Reshaping a minibinder for an actinomycete aminotransferase

The surface this binder covers is a patchwork of short helices, loops and an exposed strand on an aminotransferase from Actinomycetes. Arginines and acidic side chains lie among small hydrophobic patches, and the strand leaves some of its backbone open to hydrogen bonding.

The target sequence is: MELNGSPITESDLAALGLVGYGHFTSMRVENHAVRGLSQHMDRLIRDCRTVFDTELDPDRVRELIRHALPDTASPVVVRVTVFDPHLGLGKPGADADPQILVTSREAPAVPQAPLTLRSAVYTRDLPKTKHVGLFGSLYQRRLAQRDGADDVLFTLADGTITEIATSNIGVISDGQLIWPQAEVLPGITMRLLSQTLDEDVVVKPITLAELPHVDGAVATNAAVGVRAIARIDNVDLPVDHEMIARLRTEYESIPPQRI

The starting design, a 90-residue minibinder, is: MRYVANVLLVGVYGIDEEEQREIEEVLQEIAEEVIEEYGDEVDDPREMRRLIRRAAREWLEENRPDLKNVLLSIDVEKVTEEEYERRRRQ

Every structure and binding effect here is computed, and however plausible, none has been measured.

At the start, binder L8 and V10 rest against target V203, while binder S73 hydrogen bonds to that valine's backbone. Binder Y13 lies among target R43, P186, I188 and R191, and binder R53 and R57 form salt bridges with target D198. Each candidate is made from the running best and compared with it, and changes are always to the binder.

The first candidate makes G14→N and N69→D, at two loop positions with no steady hold on the target. The predicted effect is positive, and this becomes the running best. N14 stays clear and D69 only grazes target Q195, while binder L71 trades contact with target D198 for R191. These small shifts do not explain the gain.

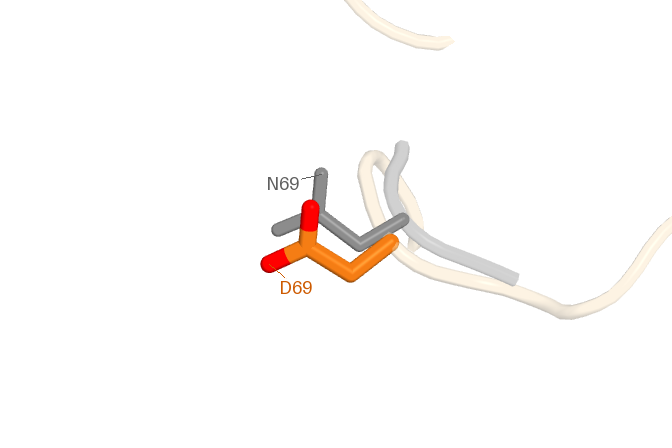
N69→D, with no target residue near enough to draw; close-ups show the old side chain in gray, the new in orange and target residues in blue. In every panel, a dashed line is a polar contact in that particular model; some don't hold up in repeat predictions, and the text doesn't count them.

Next come N6→Y and V10→A. N6 brushes target Q181, and V10 leans on target V203 while its backbone hydrogen bonds to R191. The pair is predicted to diminish binding and is dropped. Y6 finds no steady partner, A10 hardly reaches V203, and binder L8 loses that valine too. Thinner hydrophobic cover is a plausible cause, though either change could be responsible.

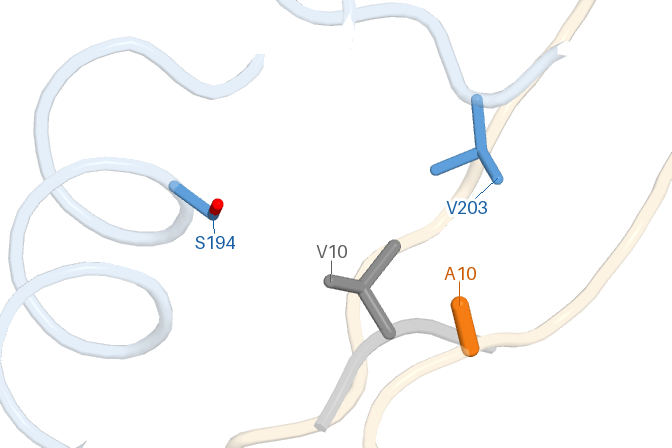
V10→A beside target S194 and V203.

Another candidate combines Y13→F, D69→E and I74→V. The loop residue Y13 touches target Q39, D42, R43, P186, I188 and R191, and hydrogen bonds to the backbone of P186 and G187. D69 and I74 just skim target Q195 and V202, respectively. Predicted binding is about the same, so the running best stays. F13 keeps the ring contacts and adds target R46, but has no hydroxyl for the hydrogen bonds. The ring may matter more than the hydroxyl, although other shifts could mask a cost.

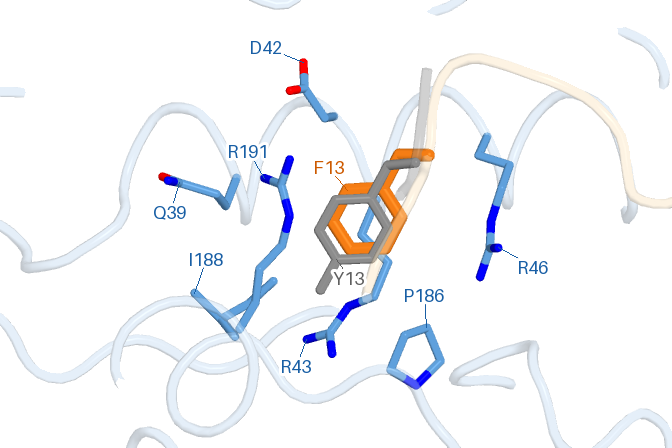
Y13→F among target Q39, D42, R43, R46, P186, I188 and R191.

Y13→W, on its own, puts a larger ring into that same cluster of contacts. Here the predicted effect is negative, and tyrosine stays. W13 reaches target R46 but loses Q39, I188 and both hydrogen bonds. The site seems to suit a six-membered ring better than the bulkier indole.

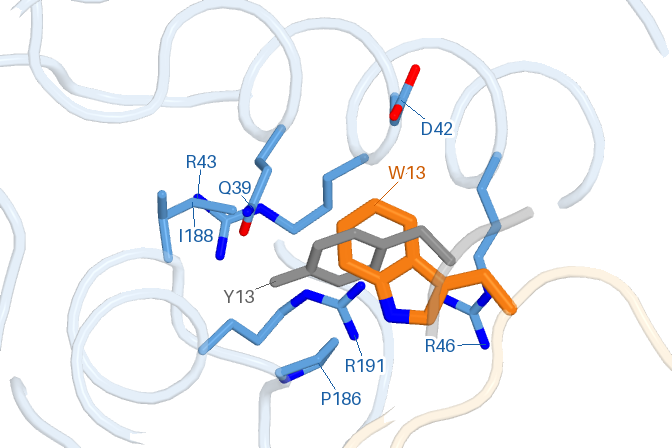
Y13→W with target R43, P186, I188, R191 and their neighbors.

R46→K, in the binder's second helix, is paired with L72→Y in its second strand. Neither old residue has a lasting target contact. Predicted binding is essentially unchanged, and the pair is not kept. The new side chains make no steady contact either, which probably explains the indifference.

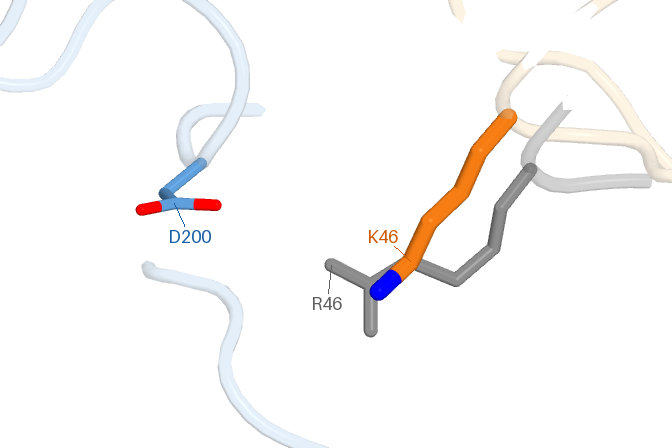
Binder R46→K near target D200.

The next changes are L8→A and L71→I. L8, in the first strand, lies against target Q181 and V203, and the loop residue L71 against R191, S194 and Q195. Together they are predicted to diminish binding, so both leucines remain. I71 keeps the same partners while A8 loses its own, which casts suspicion on position 8.

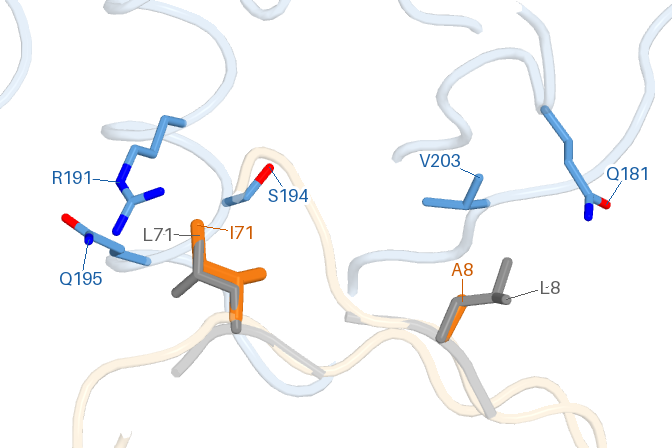
L71→I and L8→A with target Q181, R191, S194, Q195 and V203.

L8→A is then tried alone, shortening the side chain that meets target Q181 and V203. The predicted effect is strongly negative, and the change is discarded. The binder can no longer be placed reliably, suggesting that a methyl group is too little to cover this patch. The contacts do not show why the version with I71 suffers less.

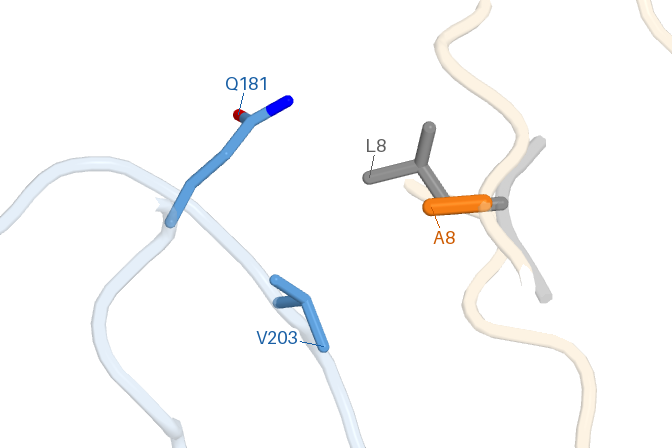
L8→A beside target Q181 and V203.

D69→G and D75→E follow. D69 lightly touches target Q195, and D75 sits against V202 from the binder's second strand. This candidate is predicted to diminish binding and is set aside. G69 gains a backbone hydrogen bond to target R191, but E75 leaves V202 for glancing contacts with Q181, K204 and P205, and binder L8 loses Q181. The strand may sit less snugly, though a more flexible loop could also contribute.

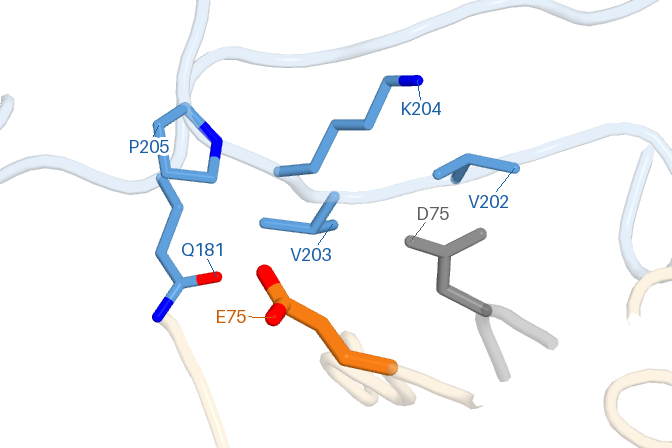
D75→E with target Q181 and V202 through P205.

Three neighbors change together in L71→Q, L72→N and S73→N. L71 meets target R191, S194 and Q195, L72 has no steady partner, and S73 nestles against V202 and V203, hydrogen bonding to the latter's backbone. Predicted binding is sharply diminished, and none is kept. No dependable bound arrangement emerges. Losing two hydrophobic side chains could unsettle the binder's strand, or asparagine could crowd position 73.

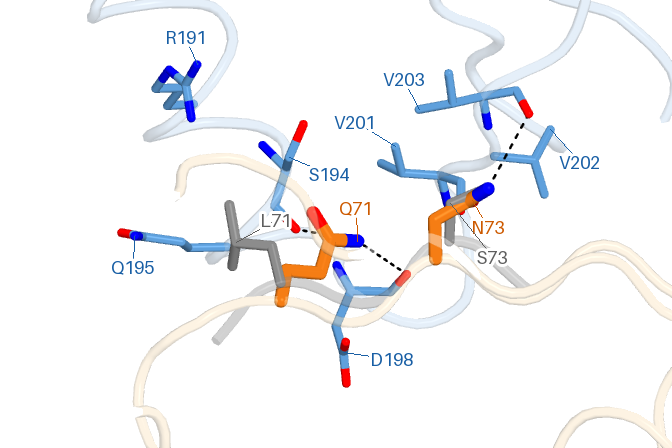
L71→Q and S73→N facing target R191, S194, Q195, V202 and V203.

The following candidate carries L8→M, V10→I and K68→E. L8 touches target Q181 and V203, V10 contacts V203 and R191, and K68 has no regular partner. The trio is predicted to boost binding and joins the running best. M8 keeps the leucine's partners, I10 holds V203 and picks up S194 while losing the hydrogen bond to R191, and E68 stays off the target. Slightly longer hydrophobic side chains may fill the surface better, but no one change can be credited.

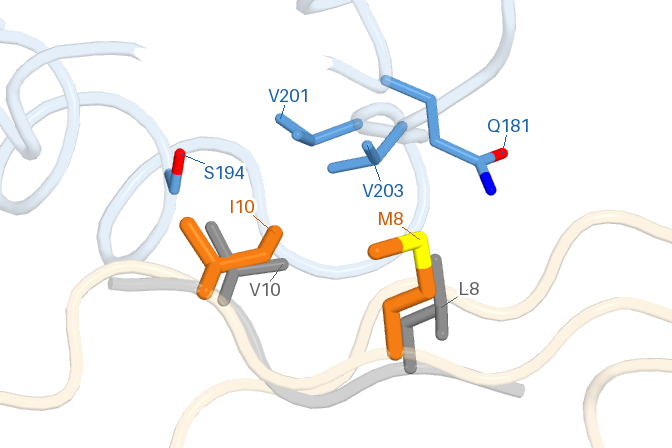
V10→I and L8→M with target Q181, S194, V201 and V203.

S73→Q alters only the serine that lies against target V202 and V203 and bonds to the V203 backbone. Its predicted effect is severely negative, so serine stays. The complex has no trustworthy modelled structure. As with the earlier asparagine, a larger side chain probably lacks room where the two strands approach.

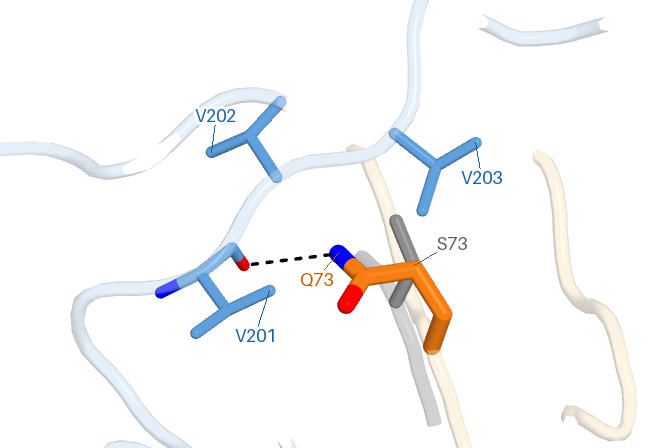
S73→Q opposite target V201, V202 and V203.

N6→S shortens a first-strand residue that, in the running best, hydrogen bonds to target Q181. It is predicted to diminish binding greatly and is not adopted. S6 makes no steady contact, presumably being too short to reach, although one lost bond is a thin explanation for so large a drop.

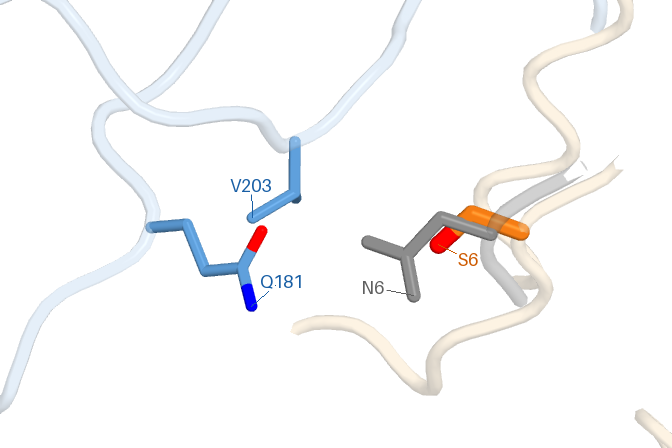
N6→S near target Q181 and V203.

L71→A trims the leucine that rests on target R191, S194 and Q195. The predicted effect is positive, making this the running best. A71 keeps S194 and Q195, binder I10 gains target M190, and binder R53 settles against target D198 and E199. A smaller side chain may let the surrounding surfaces close up. Binder N6 also loses its hydrogen bond to Q181, so that bond alone cannot account for the serine result.

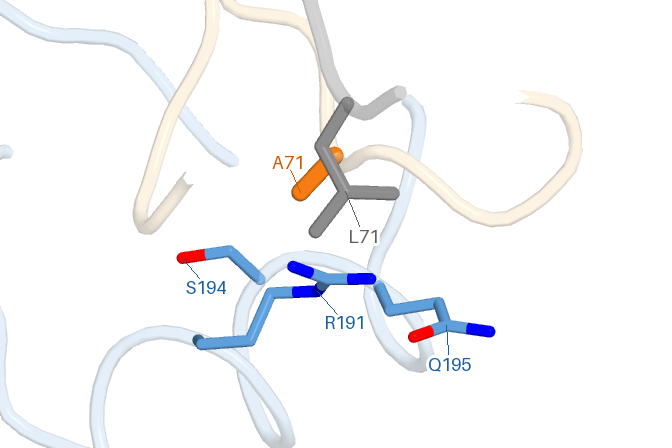
L71→A beside target R191, S194 and Q195.

Y13→Q replaces the ring that spans target Q39, D42, R43, P186, I188 and R191 with a flexible amide. This is predicted to diminish binding, and tyrosine is retained. Q13 touches R43 and hydrogen bonds to R191, but the other contacts vanish. A polar tip apparently cannot replace a broad, flat face against proline, isoleucine and the arginine stems.

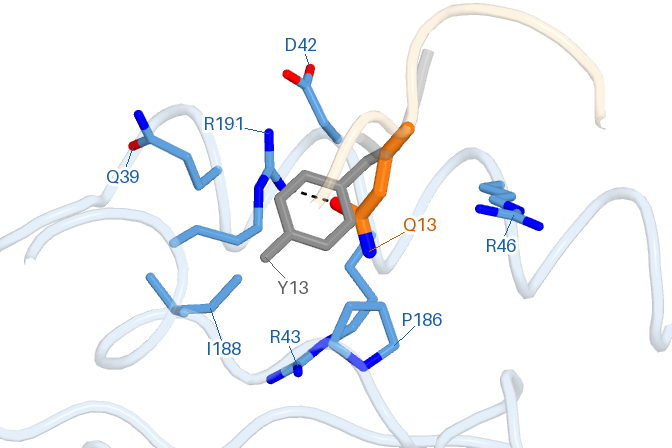
Y13→Q among target Q39, D42, R43, R46, P186, I188 and R191.

Y13→F returns with S73→Y and D75→F. Y13 occupies its usual site by target P186, while S73 and D75 both lie against V202. The predicted effect is heavily negative, and the running best stands. No credible binding mode is found. Since F13 was tolerated in an earlier combination, the rings on the strand are likelier culprits, especially at the apparently cramped position 73.

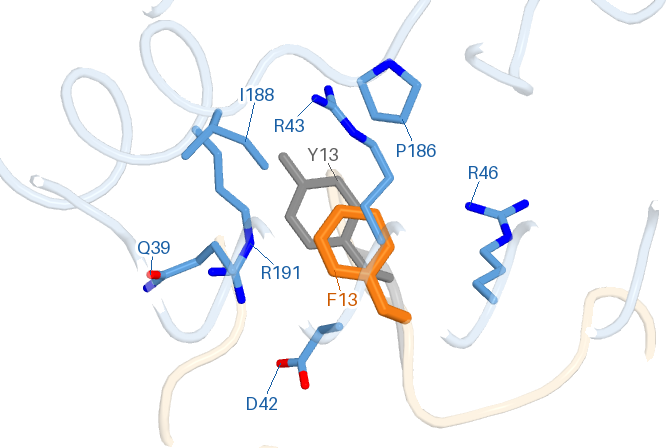
Y13→F with target R43, P186, I188, R191 and nearby residues.

Another set is I10→N, G11→D and D75→Y. I10 covers target M190, S194 and V203, the G11 backbone hydrogen bonds to R191, and D75 touches V202. These changes are predicted to diminish binding steeply and are left behind. The binder's position becomes uncertain. Asparagine may be too polar for the patch, the loop may need glycine's freedom, or tyrosine may be too bulky.

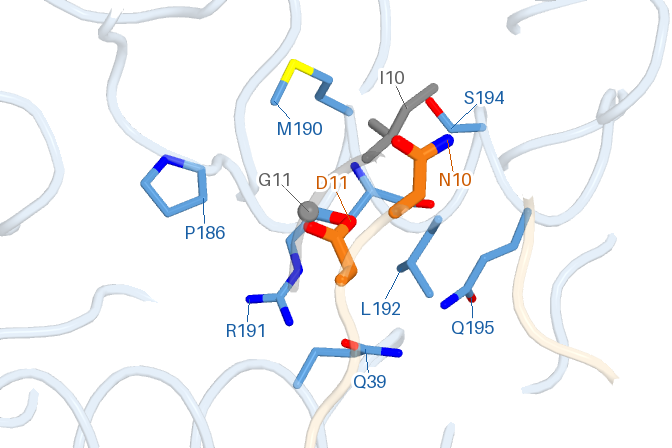
I10→N and G11→D near target P186, M190, R191 and S194.

M8→K and A71→M change the residues that meet, respectively, target Q181 and V203, and S194 and Q195. The predicted effect is markedly negative, and neither is kept. With no reliable complex to inspect, the likely costs are a charge against valine and renewed bulk at position 71.

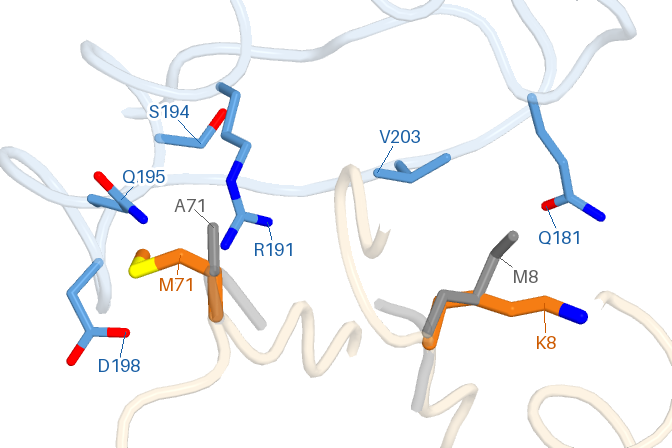
A71→M and M8→K with target Q181, R191, S194, Q195, D198 and V203.

The overall best is therefore the candidate that introduced L71→A, which also carries L8→M, V10→I, G14→N, K68→E and N69→D. It is predicted to bind far better than the starting design, with a confidently modelled interface.

Its sequence is: MRYVANVMLIGVYNIDEEEQREIEEVLQEIAEEVIEEYGDEVDDPREMRRLIRRAAREWLEENRPDLEDVALSIDVEKVTEEEYERRRRQ

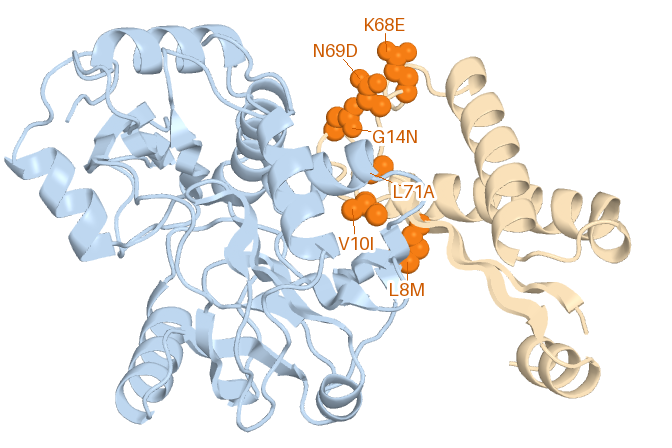
The whole final complex, with the target pale blue, the binder pale orange and side chains that differ from the start as orange spheres.

For this target, the predictions favor substantial hydrophobic side chains at binder positions 8 and 10, here methionine and isoleucine, covering target V203 and its surroundings. They favor a six-membered aromatic ring at 13, among target R43, P186, I188 and R191. Small residues suit the close approaches: alanine at 71 by target S194 and Q195, and serine at 73 against the target strand.

Asparagine at 6 is worth keeping, though the reason is unclear. So are glycine at 11 and aspartate at 75, although both were only changed alongside other positions. The final model also pairs binder E17 with target K128, R50 with target E199, and R53 and R57 with target D198, salt bridges that no candidate tests directly. The predictions argue against shrinking position 8, placing tryptophan or glutamine at 13, or enlarging position 73, and more tentatively against charged or polar side chains at 8 and 10.